Substitutions in a minibinder against a Lysinibacillus group-specific protein

The target was a group-specific protein from Lysinibacillus.

Target sequence: MYSNTANMLKQTNNLINALKKLKQNLSFVKLYINSDRILAIYFLSNAYSDFNLFKTIYLSVTPGDQTIDKFLQEYEKFFVEVNKYLEVFNDDSVAEDRLHKEVLFAINELERYLLNLLDVYR

Starting binder sequence: MEEVQKALEPMVEIVEHPEEHSGTDLEFAKILLRQYSKDVKKQQSKGKKIKVPERFEKVFKKLEEE

The predicted pose of the binder on its target:
């Protein structure tokens, strides 16, 4: 539990902003993965950095949240799997679409959770 | 192209110093840089003039030998 409501509000907003950047970069991966793979690689690297920023903020302020821990665990494995699909360089558009649907769903659910936490801290 | 290489520098650093990073970060960085190397070579074979900094070439060679 945070001991400072203002700090908890600030850090919760920082987590939400990191998720918004992550979501934006992943949308660009989807946009370019079949037409400009180098550009898709660029955005995937950015998305990984956004995920690590989210993790760093979370661990510095409030480790032990089960919802966030589950997201981090599942998402770390997801980045490795996306990379493996890039390595094969195949036209598995079904895997790409499933990836974006599942990942965006998880991100949107976590964003909703954090917005509710923000309301609690106000 | 320079913006892409600048954004990939943290991945290069992970491969250069694997003991300072998690196994997940290392696995991600290795796979991503292998793919980047392959795609750059593919574009070079199509006649694109892509300059690869020596730092990247060293990492590419290390990854090819694994």
């Amino acid at each position: 539990m945070y001991s400072n409501t203002a700090n908890m509000l600030k850090q919760t907003n920082n987590l939400i902003n990191a998720l918004k950047k992550l979501k934006q970069n992943l949308s660009f991966v989807k946009l370019y993965i079949n037409s400009d793979r180098i550009l898709a690689i660029y955005f995937l690297s950015n998305a990984y950095s956004d995920f690590n920023l989210f993790k760093t903020i979370y661990l510095s302020v409030t480790p032990g949240d089960q919802t966030i821990d589950k997201f981090l665990q599942e998402y770390e494995k997801f980045f490795v799997e996306v990379n493996k699909y890039l390595e094969v360089f195949n036209d598995d558009s079904v895997a790409e679409d499933r990836l974006h649907k599942e990942v965006l769903f998880a991100i949107n659910e976590l964003e909703r959770y954090l917005l509710n936490l923000l309301d609690v801290y106000r | 192209m320079e913006e892409v290489q600048k954004a990939l520098e943290p991945m290069v650093e992970i491969v250069e110093h694997p003991e300072e990073h998690s196994g997940t970060d290392l696995e991600f960085a290795k796979i991503l840089l292998r793919q980047y190397s392959k795609d750059v070579k593919k574009q070079q074979s199509k006649g694109k003039k892509i300059k690869v900094p020596e730092r990247f070439e060293k990492v590419f060679k290390k990854l090819e030998e694994e």

All structures and binding effects described here were predicted by computation, and none was measured experimentally.

Round 1. Changing binder glutamine 5 to asparagine, glycine 23 to glutamate and glutamine 35 to asparagine gave a far better predicted binder, which became the reference. Positions 5 (first helix) and 23 (second helix) made no lasting target contact before or after. In the second helix, Asn35 gave up the hydrogen bond of Gln35 to target Arg37, stayed against target Ile41, Leu86 and Glu87, and newly bonded to the side chain and backbone of target Asn83. The shorter amide may have suited this site, although its contribution was not isolated.

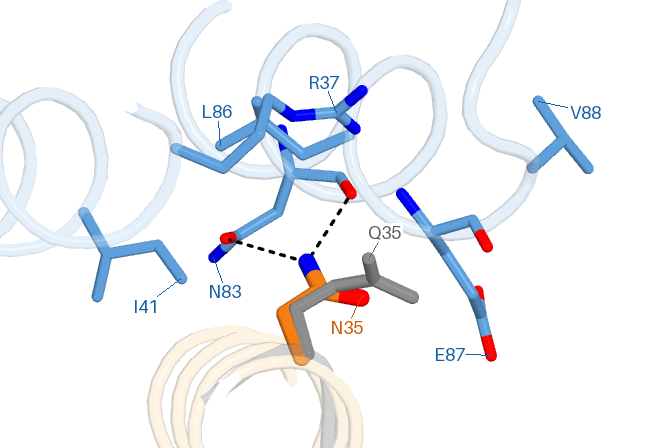
Binder glutamine 35 to asparagine near target Arg37, Asn83 and Glu87, with the old side chain gray, the new one orange and target residues blue. Here and below, any dashes link polar atoms that lie close in one sampled model; only those that persist from model to model count as bonds in the text.

Round 2. Binder leucine 8 to alanine with arginine 34 to valine was strongly disfavored by the calculation. Leu8, in the first helix, had rested on target Ile41, whereas Ala8 only grazed target Ser45. Val34, in the second helix, lost the salt bridge to target Glu87. Either loss could have mattered.

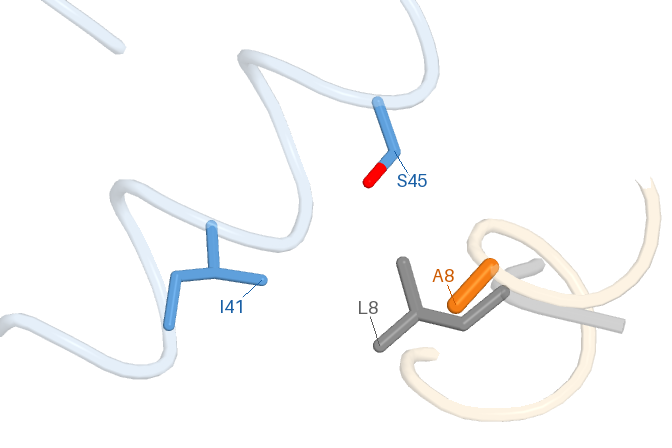
Binder leucine 8 to alanine, with target Ile41 and Ser45.

Round 3. Phenylalanine 28 to asparagine and leucine 32 to phenylalanine, in the binder's second helix, were together predicted to diminish binding greatly. Phe28 had contacted target Leu44, Ser45, Tyr48, Phe79 and Asn83, and binder Leu32 had met target Ile41, Ser45 and Asn83. The variant could not be placed reliably, so disruption of this largely nonpolar core remained an inference.

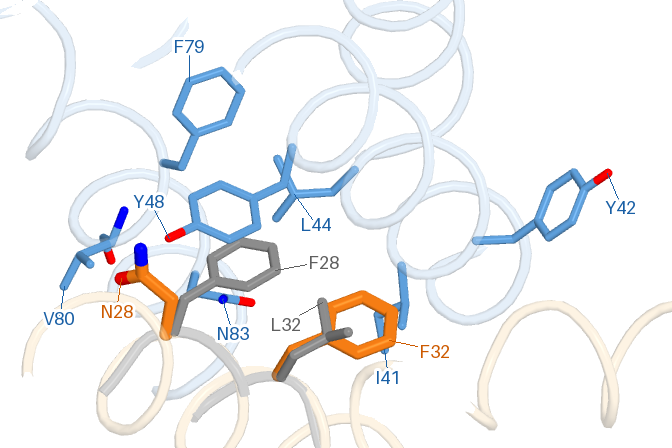
Binder phenylalanine 28 to asparagine and leucine 32 to phenylalanine, overlaid on the reference pose near target Ile41, Tyr48 and Phe79.

Round 4. With binder phenylalanine 28 to methionine, leucine 32 to histidine and valine 40 to glutamate, the modelled interface deteriorated sharply. Met28 reached target Tyr48, Phe79 and Val80 but lacked the ring's contacts with target Leu44, Ser45 and Asn83. Binder His32 hydrogen-bonded to target Ser45 and Asn83, while Glu40, farther along the binder helix, merely brushed target Ile38. The new polar bonds apparently could not offset poorer packing.

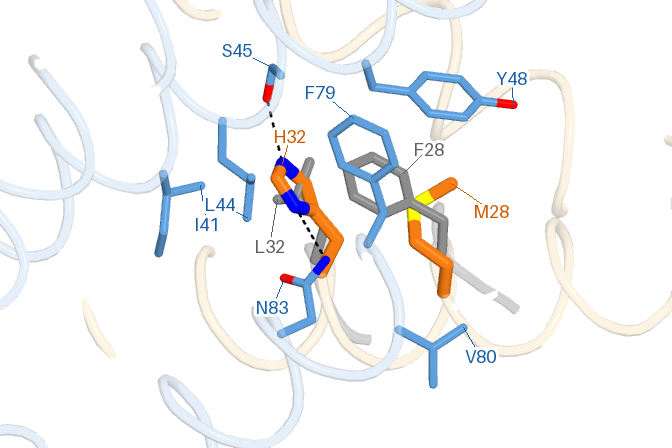
Binder phenylalanine 28 to methionine and leucine 32 to histidine, with target Ser45, Tyr48 and Asn83.

Round 5. Binder methionine 11 to phenylalanine with aspartate 39 to glutamate was predicted to boost binding, and this design became the reference. Met11, in the first helix, had only skimmed target Ser45 and Tyr48; Phe11 lay against both. Position 39, in the second helix, kept its contacts with target Arg37 and Ile38, while binder Leu8 loosened from target Ile41. The broad aromatic ring was a plausible source of the gain, but neither substitution was tried alone.

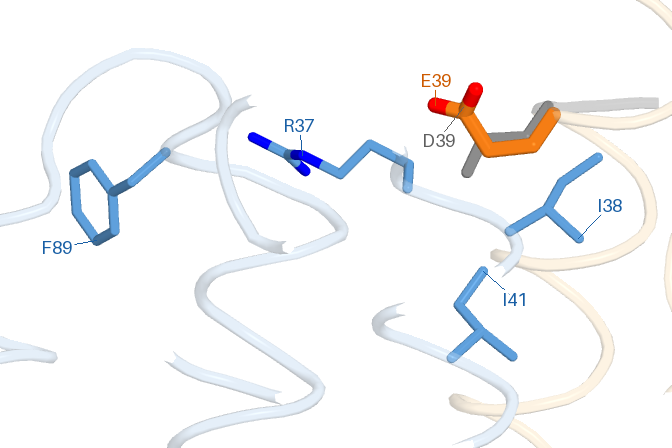
Binder aspartate 39 to glutamate, with target Arg37 and Ile38.

Round 6. Binder alanine 7 to leucine and asparagine 35 to tryptophan produced a poorer predicted binder. Leu7, in the first helix, retained target Tyr42 and added target Asn46. Binder Trp35 extended to target Ile33 and Arg37 but forfeited the hydrogen bonds to target Asn83, which may have been worth more than the added surface.

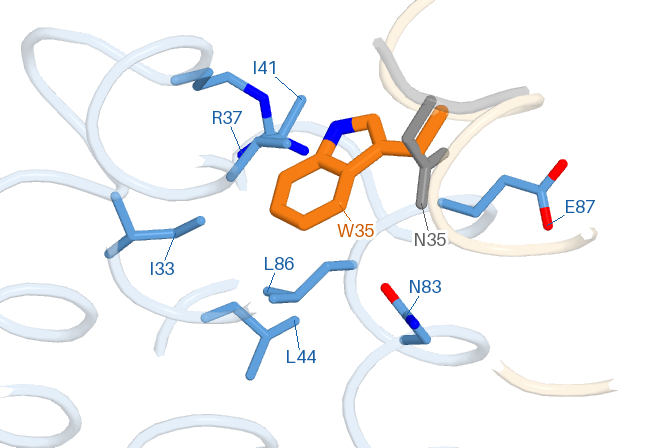
Binder asparagine 35 to tryptophan, with target Ile33, Arg37 and Asn83.

Round 7. Binder glutamate 27 to arginine, phenylalanine 28 to glutamate and leucine 32 to glutamate were jointly computed to be highly unfavorable. No dependable bound arrangement emerged. Glu27, in the second helix, had paired with target Lys84, which arginine would be expected to repel, and burying carboxylates in place of binder Phe28 and Leu32 probably carried a heavy cost in lost hydration.

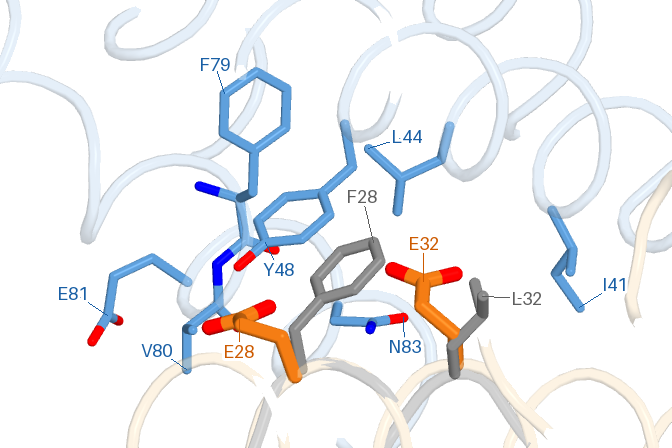
Binder phenylalanine 28 and leucine 32 each changed to glutamate, overlaid on the reference pose near target Ile41, Leu44 and Phe79.

Round 8. Changing binder leucine 8 to lysine, phenylalanine 11 to leucine and leucine 32 to valine gave a much poorer predicted binder. Its placement was uncertain, leaving the new contacts unknown. Leu8 had been marginal to the interface, but smaller side chains at 11 and 32 may have left target Ile41, Ser45 and Tyr48 less well covered.

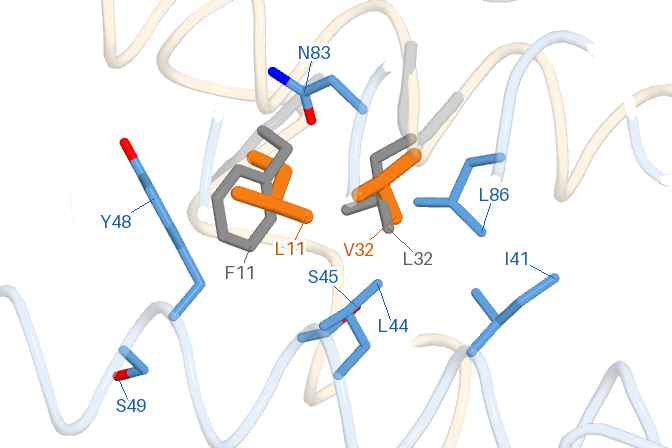
Binder leucine 32 to valine and phenylalanine 11 to leucine, with target Ile41, Ser45 and Tyr48.

Round 9. After binder aspartate 25 to phenylalanine and glutamate 39 to glycine, the modelled interface deteriorated greatly. Phe25, in the second helix, touched target Tyr48 and Asn52 but could not reproduce the aspartate's hydrogen bond to that tyrosine. Binder Gly39 lost target Arg37 and scarcely reached target Ile38; being flexible, it may also have weakened the helix.

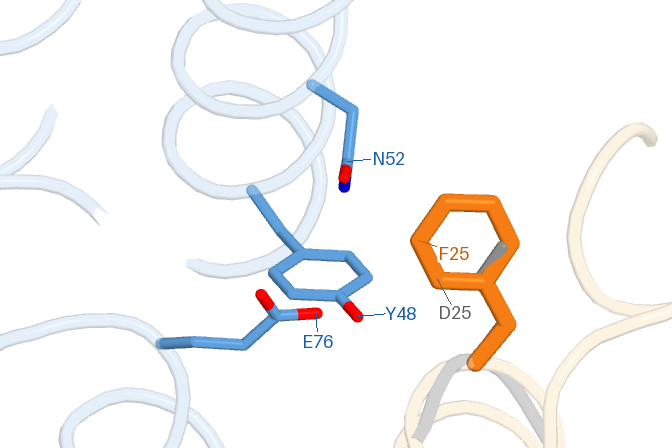
Binder aspartate 25 to phenylalanine, with target Tyr48 and Asn52.

Round 10. Binder valine 4 to tryptophan, glutamate 27 to isoleucine and isoleucine 31 to asparagine were together disfavored by the calculation. Trp4, in the first helix, kept target Ile38 and Tyr42 and added target Leu39. In the second helix, however, Ile27 lost the salt bridge to target Lys84, Asn31 withdrew from the same lysine, and Phe28 parted from target Val80 and Asn83. These losses seemingly outweighed the tryptophan's longer reach.

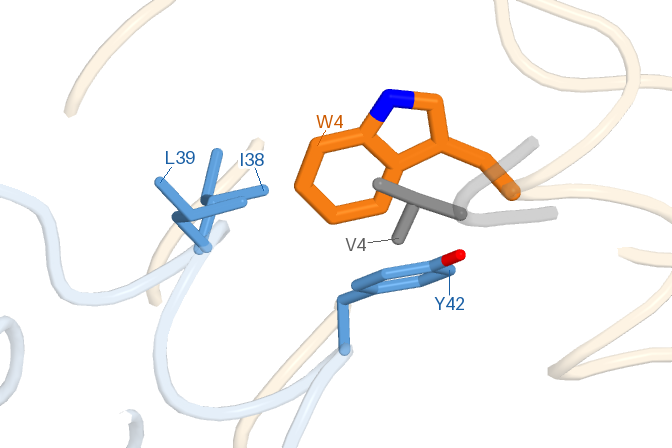
Binder valine 4 to tryptophan, with target Ile38, Leu39 and Tyr42.

Round 11. Binder leucine 8 to isoleucine with leucine 32 to phenylalanine was predicted to diminish binding severely. Ile8 lost even the leucine's faint contacts, and Phe32 held target Ile41 and Ser45 but not target Asn83. Binder Phe28 also lost its backbone hydrogen bond to that asparagine, and binder Asn35 left target Ile41, suggesting that the larger ring disturbed its neighbours.

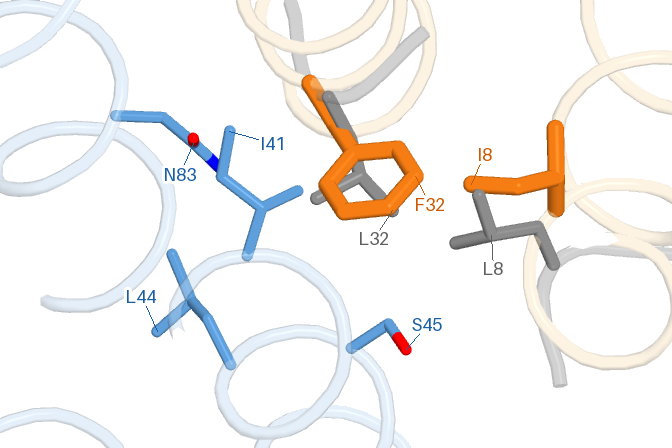
Binder leucine 32 to phenylalanine and leucine 8 to isoleucine, with target Ile41, Ser45 and Asn83.

Round 12. Binder glutamate 27 to lysine with glutamine 43 to valine was computed to be unfavorable. Lys27 still met target Val80, but put a positive charge beside target Lys84 where the salt bridge had been. Position 43, in the second helix, only grazed target Ile38 in either form, making charge reversal the likelier cause.

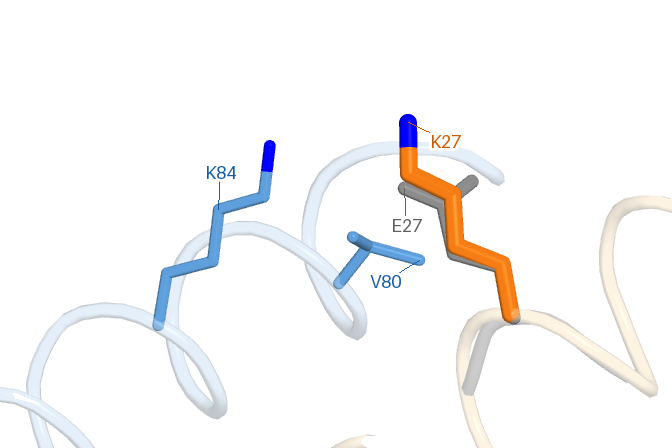
Binder glutamate 27 to lysine, with target Val80 and Lys84.

Round 13. Binder threonine 24 to valine, isoleucine 31 to lysine and glutamate 39 to aspartate yielded a poorer predicted binder. Val24, early in the second helix, touched target Glu76 without the threonine's hydrogen bond. Binder Lys31 lost contact with target Lys84, perhaps through repulsion, and the salt bridge from binder Glu27 disappeared. A new bridge from binder Asp39 to target Arg37 evidently did not compensate.

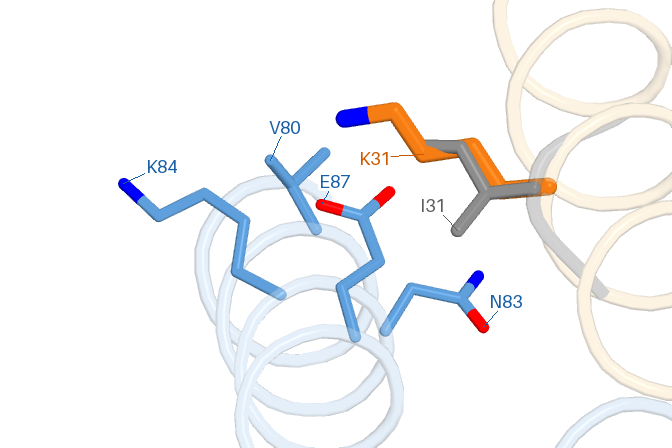
Binder isoleucine 31 to lysine, with target Asn83 and Lys84.

Round 14. Binder aspartate 25 to threonine with asparagine 35 to tyrosine was heavily disfavored by the calculation. Thr25 still hydrogen-bonded to target Tyr48 but no longer nestled against it. Binder Tyr35 bonded to the backbone of target Leu86 and Glu87 instead of to target Asn83. As with tryptophan, losing the Asn83 bonds may have been costly.

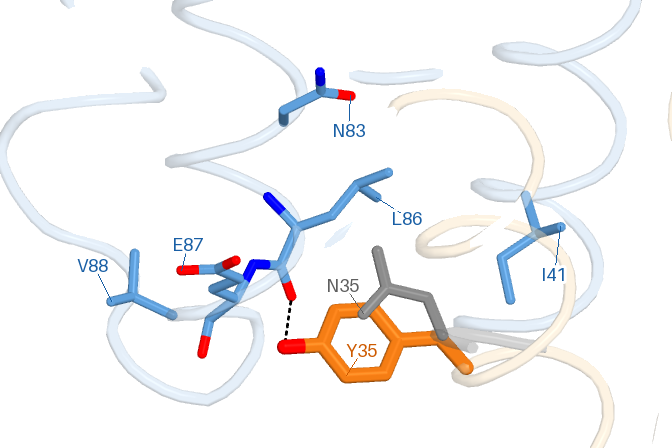
Binder asparagine 35 to tyrosine, with target Asn83, Leu86 and Glu87.

Round 15. With binder methionine 1 to leucine, threonine 24 to histidine and aspartate 25 to histidine, the modelled interface deteriorated. Position 1, in the terminal loop, remained peripheral, and His25 preserved the interactions with target Tyr48. Binder His24 touched target Glu76 without a hydrogen bond, while binder Glu27 lost its bridge to target Lys84 and binder Phe28 left target Val80. The bulkier rings may have shifted this end of the helix.

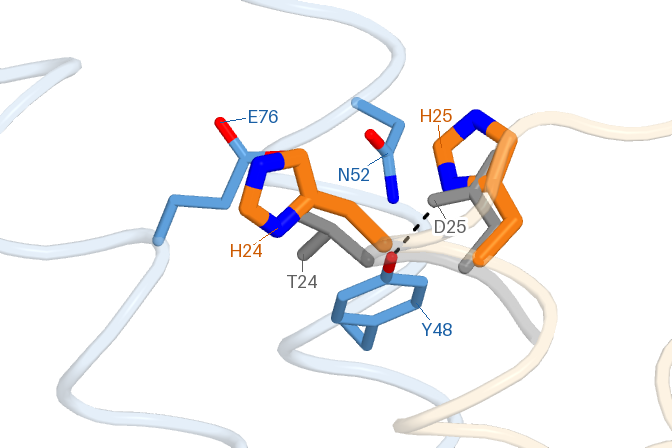
Binder threonine 24 and aspartate 25 each changed to histidine, with target Tyr48, Asn52 and Glu76.

Round 16. Binder phenylalanine 28 to leucine with glutamate 39 to valine was computed to be very unfavorable. No trustworthy pose was obtained, so new contacts could not explain the result. Leucine may have underfilled the site among target Leu44, Tyr48 and Phe79, and valine, a weaker helix former, may have served less well beside target Arg37.

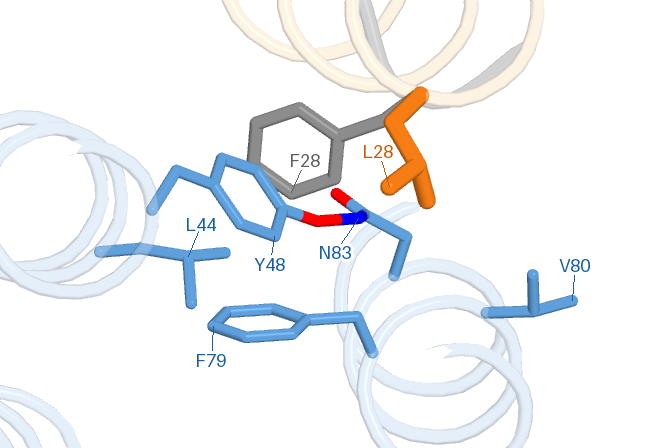
Binder phenylalanine 28 to leucine, with target Leu44, Tyr48 and Phe79.

The best design was the reference from round 5, carrying Asn5, Phe11, Glu23, Asn35 and Glu39. It was a far better predicted binder than the starting design, with a confidently modelled interface.

Final binder sequence: MEEVNKALEPFVEIVEHPEEHSETDLEFAKILLRNYSKEVKKQQSKGKKIKVPERFEKVFKKLEEE

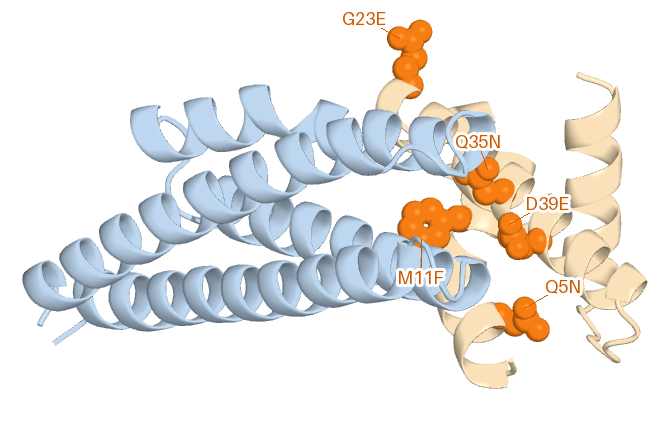
The final complex, with the target pale blue, the binder pale orange and side chains differing from the start as orange spheres.

Overall, the predictions favored a nonpolar core on the binder's second helix: aromatic Phe28 among target Leu44, Tyr48, Phe79 and Val80, medium-sized Leu32 against target Ile41 and Ser45, and Ile31 beside target Asn83 and Lys84. From the first helix, Phe11 covered target Ser45 and Tyr48, and small Val4 and Ala7 met target Tyr42. The preferred polar binder residues were a short amide at 35 for target Asn83, a hydroxyl at 24 for target Glu76, aspartate at 25 for target Tyr48, and acids at 27 and 39 near target Lys84 and Arg37, respectively. The calculations disfavored designs that replaced binder Phe28 or Leu32, or placed large aromatics at 35, positive charge at 27 or 31, or glycine or valine at 39. Because substitutions always came in combination, these preferences for individual positions remained inferences.